The target is a PadR family transcriptional regulator from Hungatella.

Target sequence: MKYNKELLKGTTPMLVLTLLSTKDMYGYEIIKKMEEISNYSLSVKQGSLYPILHNLEEDGCLVAYWEETNSDRKKKFYHITDLGLKKLDYLINEWNHYSESIYSVINRKKIYD

Starting binder sequence: GPTPLEIAKRVQADERGDELFSRAFPAMLRFSRGEITYEELAEEVRRLKAHMPDPEDFERLKAYMLRQAGLSEYAGIAD

Computed backbone of the complex, before any changes:
Amino acid sequence: MKYNKELLKGTTPMLVLTLLSTKDMYGYEIIKKMEEISNYSLSVKQGSLYPILHNLEEDGCLVAYWEETNSDRKKKFYHITDLGLKKLDYLINEWNHYSESIYSVINRKKIYD
Amino acid sequence: GPTPLEIAKRVQADERGDELFSRAFPAMLRFSRGEITYEELAEEVRRLKAHMPDPEDFERLKAYMLRQAGLSEYAGIAD
Repeated sequence: MKYNKELLKGTTPMLVLTLLSTKDMYGYEIIKKMEEISNYSLSVKQGSLYPILHNLEEDGCLVAYWEETNSDRKKKFYHITDLGLKKLDYLINEWNHYSESIYSVINRKKIYD
Repeated sequence: GPTPLEIAKRVQADERGDELFSRAFPAMLRFSRGEITYEELAEEVRRLKAHMPDPEDFERLKAYMLRQAGLSEYAGIAD
């Protein structure tokens, strides 16, 4: 299923921070986990993910570092900072209120039949 | 002066600095999990310290890195 690009763009930072709140990951690992957890209904391409990671790092929400994986190649890992955890809480709260508001409008017409 | 984020960016812009940062920060994470000793962590932090000419910048960066790793009580490491 293909989602609206703007909806994906707007929610991806919240999903990335959620994943990184559980452990440090590198970019491919984030993509793989997002797909697995969503039963493959969400797919974020590397070309879309990297700018999001860069912006989060620039804003101080992530710390990046290089570490070897089992393949002897270094990968760029991301660690969520205390500021990143605060941003995540804000984004989740904003989403919860937004989605409730949307459903209030969507469901209004079934009050009485 | 500069923020810890600005200091980190300057350190990581240099290839050697990025390497030393990328040794020290994961070492802090491993230490927080009990996977390495205090002296093993201190050695990596000393290598980063030696690369940084301004001791005030180093102390700000160290404190920031330690805080992000949950190690704020270890502010004296590599003194």

All structures and effects on binding described here are inferred by computation, not observed in experiments.

## Design 1: R67L

Swapping R to L at position 67, in the binder's fourth helix, greatly reduces predicted binding. R67 forms a salt bridge with D82 of the target, which uncharged leucine cannot do. The variant has no reliable modelled pose, so the importance of that charge pair is an inference. The parent sequence, the best so far, remains the starting binder.

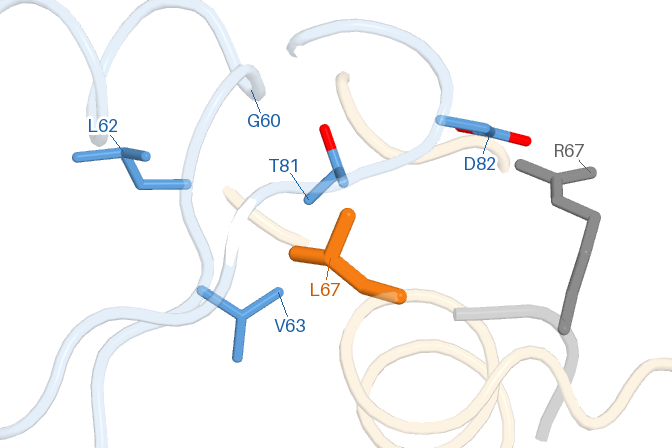
R67L laid onto the parent's pose near target T81 and D82, with the old side chain gray, the new one orange and target residues blue. Dashes in these pictures mark polar contacts in a single prediction; some don't hold up in repeat predictions, and the text doesn't count them.

## Design 2: F25Y

With F to Y at position 25, in the second helix, predicted affinity is far lower. F25 rests against the target's V63, Y65 and H79. Tyrosine adds only a hydroxyl, yet the model can no longer place the binder with confidence. The site may lack room for that group, or a partner for it. F25 stays.

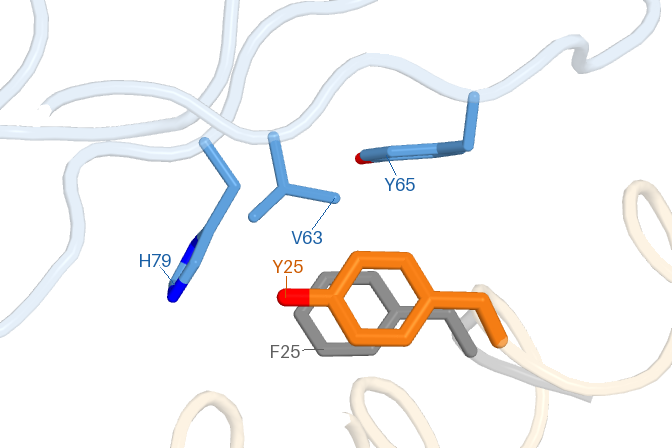
F25Y with target V63, Y65 and H79.

## Design 3: Q68H

Changing Q to H at position 68, in the fourth helix, makes a much poorer predicted binder. Q68 lies against target T81, hydrogen bonds to both the side chain and backbone of target D82, and uses its own backbone to bond to target H79. No dependable pose emerges with histidine, whose ring probably cannot reproduce the reach and geometry of the amide. The swap is dropped.

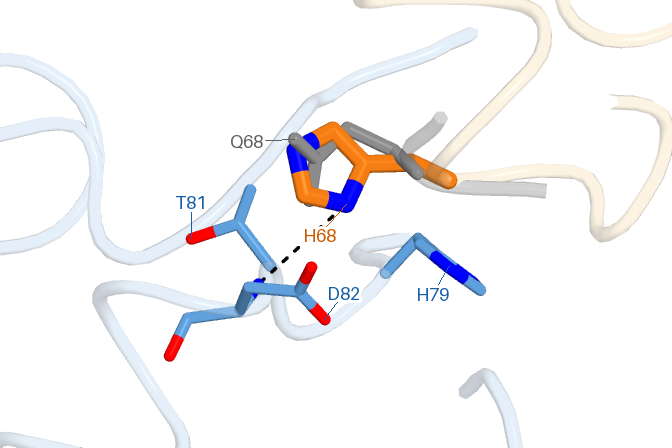
Q68H with target H79, T81 and D82.

## Design 4: L5F

The swap of L to F at position 5, in the first helix, scores below the parent sequence in the model. L5 sits against target G60, where the absence of a side chain lets it approach the backbone. Phenylalanine keeps that contact and also reaches target E57 and E58. Touching more residues is no gain here, perhaps because acidic neighbours suit a large nonpolar ring poorly. L5 is retained.

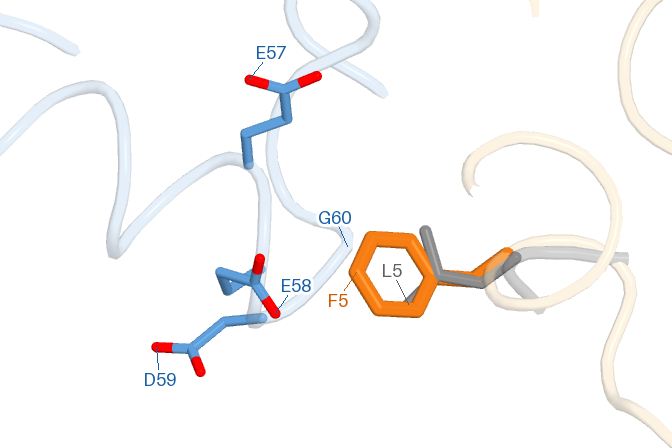
L5F with target E57, E58, D59 and G60.

## Design 5: Y74H

Predicted binding is improved by Y to H at position 74, in a binder loop. Neither residue makes lasting contact with the target, so the contacts do not explain the gain. An effect on the binder's own structure is possible. This design becomes the parent sequence.

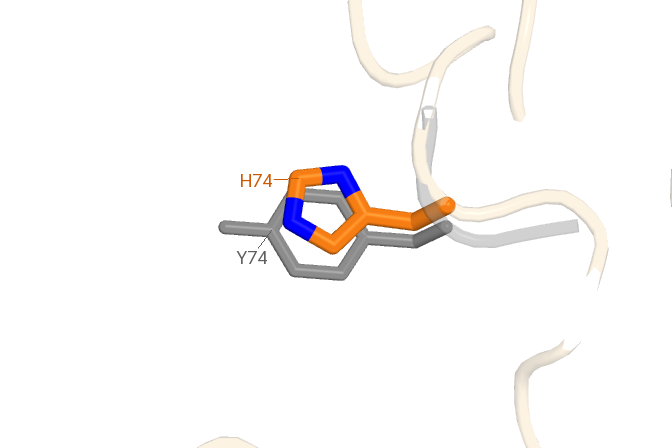
Y74H, with no target residue near enough to draw.

## Design 6: F21L

After F to L at position 21, in the second helix, the binder is much less likely to bind, by the model. F21 leans on target V63, a nonpolar strand residue. Leucine is also hydrophobic, but yields no trustworthy pose, which suggests that the size and flat shape of the ring matter. The parent sequence keeps F21.

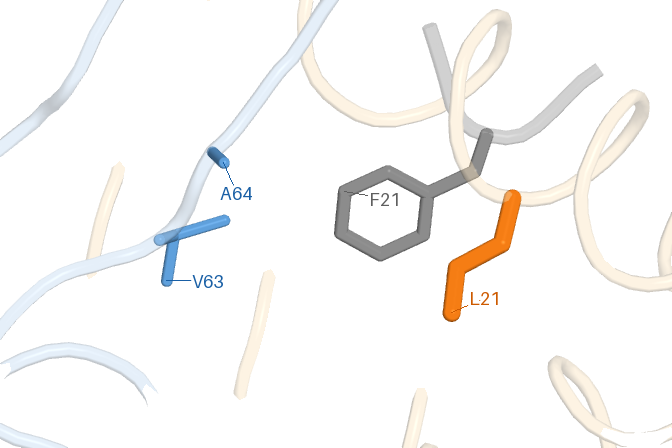
F21L with target V63 and A64.

## Design 7: Y64F

Replacing Y with F at position 64, in the fourth helix, lowers predicted affinity sharply. The binder's Y64 only grazes target G60, V63 and T81, whereas phenylalanine settles against V63. These contacts do not account for so large a loss. The missing hydroxyl may have a role within the binder or at the polar edge of the interface. Y64 stays.

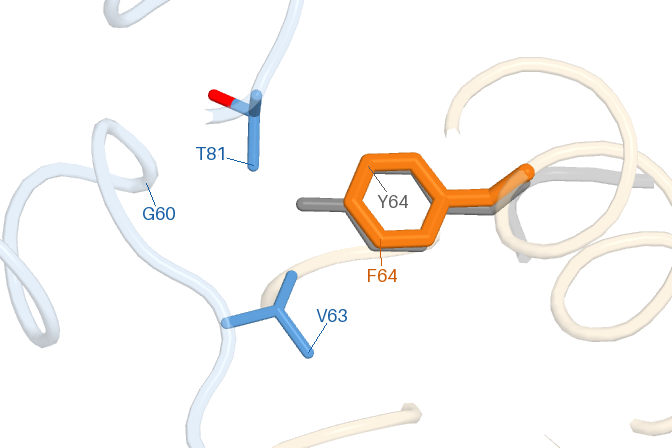
Y64F with target G60, V63 and T81.

## Design 8: Q68E

Q to E at position 68 scores far below the parent sequence in the model. Glutamate preserves the contact with target T81 and the backbone-mediated bonds to target H79 and D82. However, a negative charge now sits beside the D82 carboxylate in place of a hydrogen bond, and the binder's R67 loses its salt bridge to that residue. Repulsion is the likely cause. With histidine also disfavoured, the position seems to need both glutamine's shape and its ability to donate hydrogen bonds, and Q68 remains.

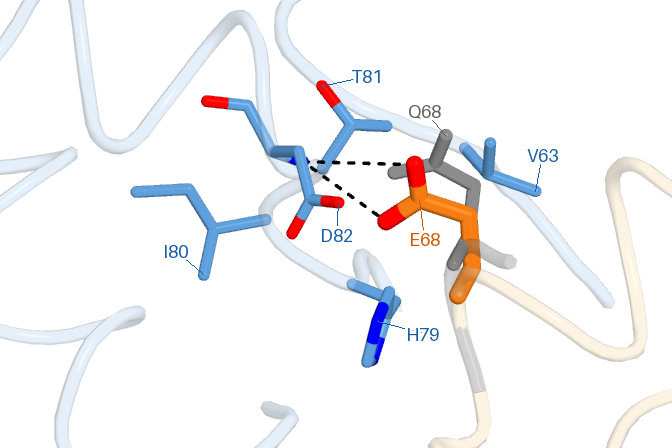
Q68E with target H79, T81 and D82.

## Design 9: D18A

Predicted binding is strongly reduced by D to A at position 18, in the second helix. D18 hydrogen bonds to target W66, whose indole NH is a natural partner for a carboxylate. Alanine makes no sustained target contact, and the bond from binder Q12 to the backbone of target A64 also disappears. D18 may therefore help hold its neighbours in position, and it is kept.

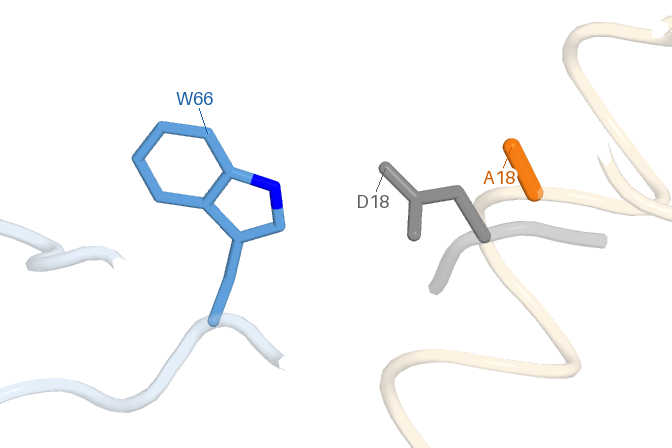
D18A with target W66.

## Design 10: Q12M

The design with Q to M at position 12, in the first helix, is a far poorer predicted binder. Q12 hydrogen bonds to the backbone of target A64. Methionine is similar in length but has no amide to satisfy a strand's polar backbone, which plausibly explains why the model finds no convincing pose. The parent sequence is unchanged.

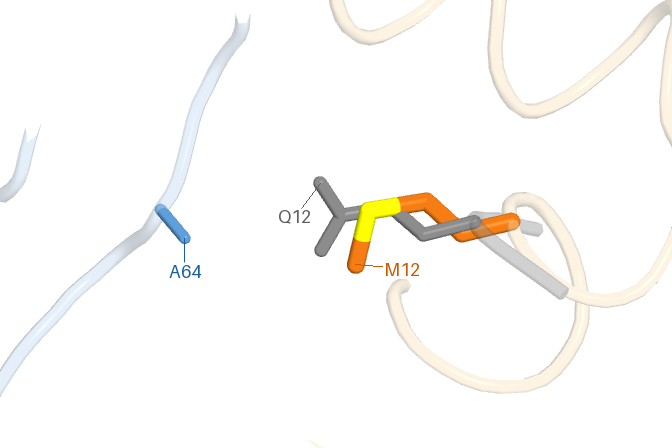
Q12M with target A64.

## Design 11: S22Q

Swapping S to Q at position 22, in the second helix, gives much lower predicted affinity. S22 fits against target Y65 and W66 and hydrogen bonds to the W66 backbone. Glutamine does all this and adds a bond to the backbone of target A64, but binder Q12 loses its own bond to A64 and binder D18 loses its bond to W66. The longer side chain appears to gain its contact at its neighbours' expense. S22 stays.

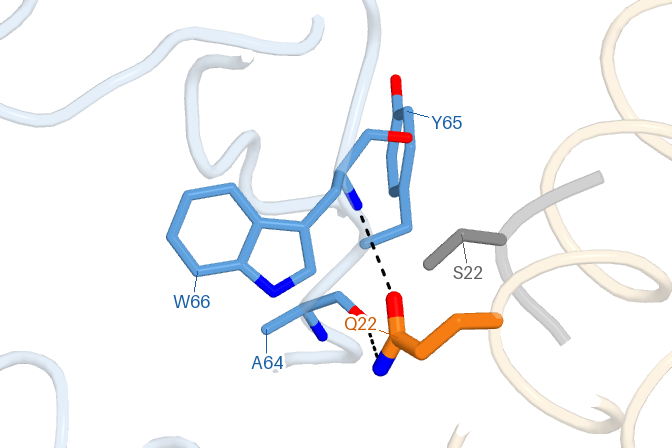
S22Q with target A64, Y65 and W66.

## Design 12: F25W

With F to W at position 25, the model finds binding far less likely. It cannot settle on a pose for the variant. As with tyrosine, an aromatic side chain that is larger and partly polar seems unable to match the fit of F25 against target V63, Y65 and H79. The swap is not carried forward.

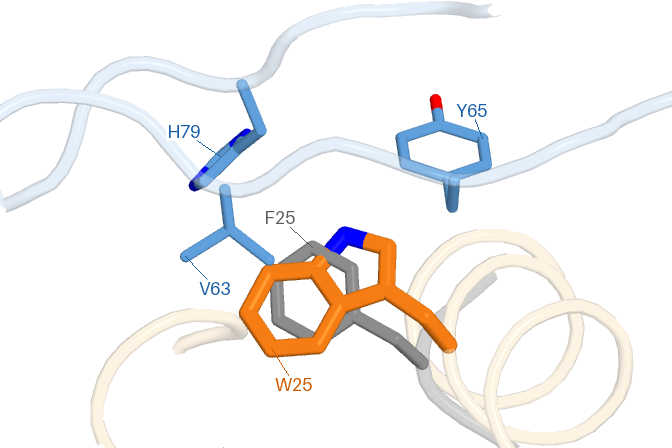
F25W with target V63, Y65 and H79.

## Design 13: F21M

Changing F to M at position 21 reduces predicted binding by a wide margin. Methionine does not maintain the contact with target V63. The binder also loses the hydrogen bonds from Q12 to target A64 and from D18 and S22 to target W66. Taken with the leucine result, this suggests that the ring of F21 seats the helix so that nearby polar groups line up. F21 remains.

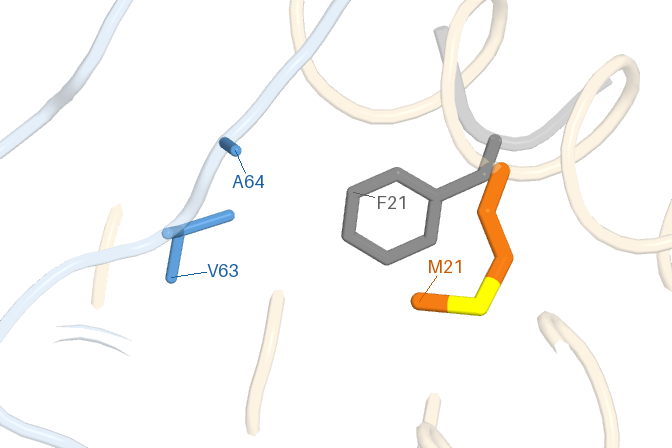
F21M with target V63 and A64.

## Design 14: F25M

F to M at position 25 also leaves predicted affinity far lower. No reliable pose replaces the one in which F25 meets target V63, Y65 and H79. Since flexible methionine fares badly, as do both larger aromatics, excess bulk cannot be the whole explanation. The site appears to favour phenylalanine's particular shape, and the parent sequence keeps it.

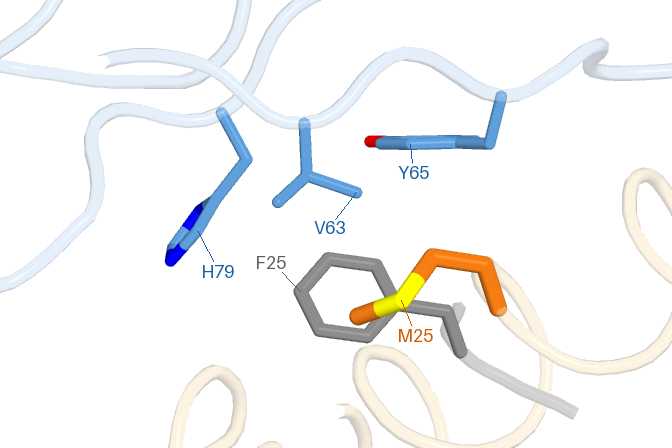
F25M with target V63, Y65 and H79.

## Design 15: P26R

Swapping P to R at position 26, in the second helix, produces a better predicted binder. P26 touches only target Y65. Arginine keeps that contact, extends to target E67 and adds a hydrogen bond to the backbone of target W66. Its long, hydrogen-donating side chain likely suits this strand, and its positive charge may be welcome near E67, although no salt bridge is modelled. Removing proline could also favour the helix. This design, which retains H74, becomes the parent sequence.

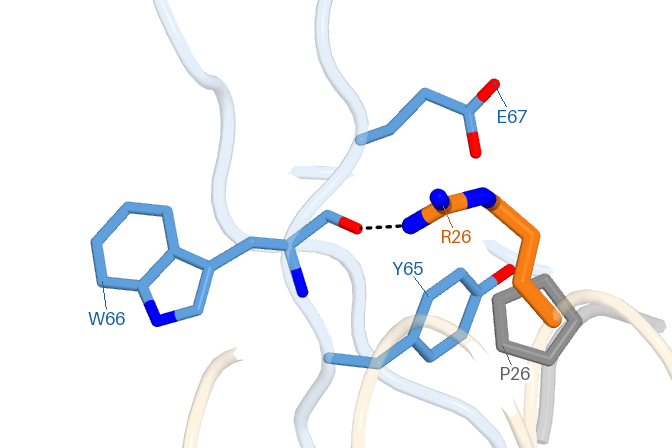
P26R with target Y65, W66 and E67.

## Design 16: P4A

Predicted binding is essentially unchanged by P to A at position 4, in the first helix. Neither residue engages the target consistently, which fits the neutral result. The parent sequence keeps P4.

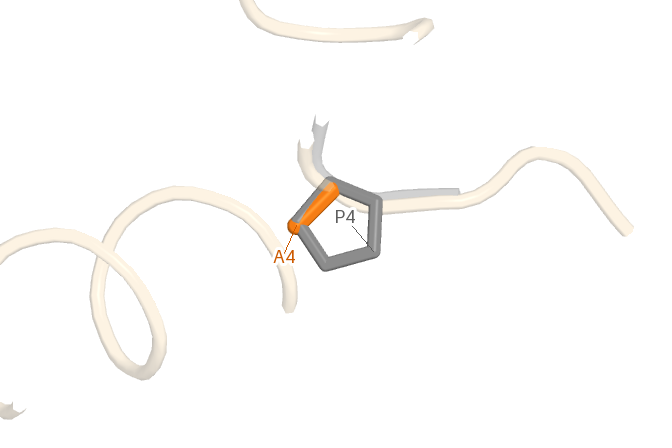
P4A, with no target residue within drawing range.

## The resulting binder

The best design is design 15, which carries Y74H and P26R. It is a much better predicted binder than the starting sequence, and the model is confident in its interface.

Final binder sequence: GPTPLEIAKRVQADERGDELFSRAFRAMLRFSRGEITYEELAEEVRRLKAHMPDPEDFERLKAYMLRQAGLSEHAGIAD

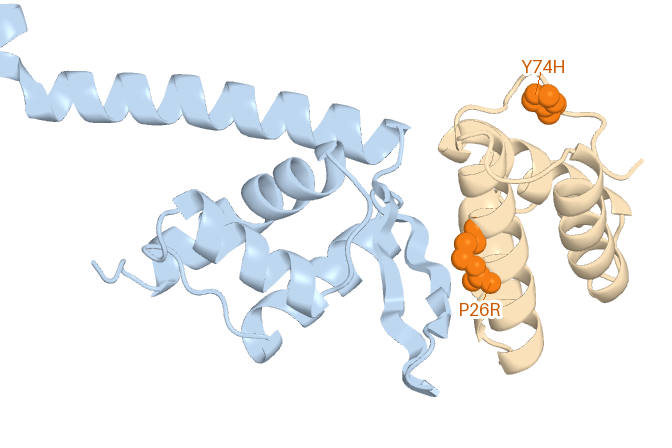
The whole final complex, with the target pale blue, the binder pale orange and the side chains that differ from the start as orange spheres.

## What the target wants

The predictions favour a binder that covers the target's strand from V63 to E67 with closely fitted side chains. Binder F21 meets V63, binder F25 meets V63, Y65 and H79, and binder L29, which is untested, adds contact with Y65. Phenylalanine is preferred over every alternative tried at 21 and 25.

Along that strand, the model favours specific polar partners from the binder: an amide at 12 for target A64, a carboxylate at 18 for target W66, and a small serine at 22 and a long arginine at 26 for the W66 backbone.

Acidic target residues flank this core. D82 is best served, in the predictions, by the binder's positive R67 and neutral Q68. E58 pairs with binder K9, also untested, while leucine at binder position 5 suits nearby G60. Tyrosine at binder position 64 and histidine at 74 are favoured for reasons the contacts do not reveal.

The predictions argue against a negative charge next to target D82, nonpolar replacements for the binder's polar anchors, and bulkier residues at binder positions 5 and 22, even when these make additional contacts.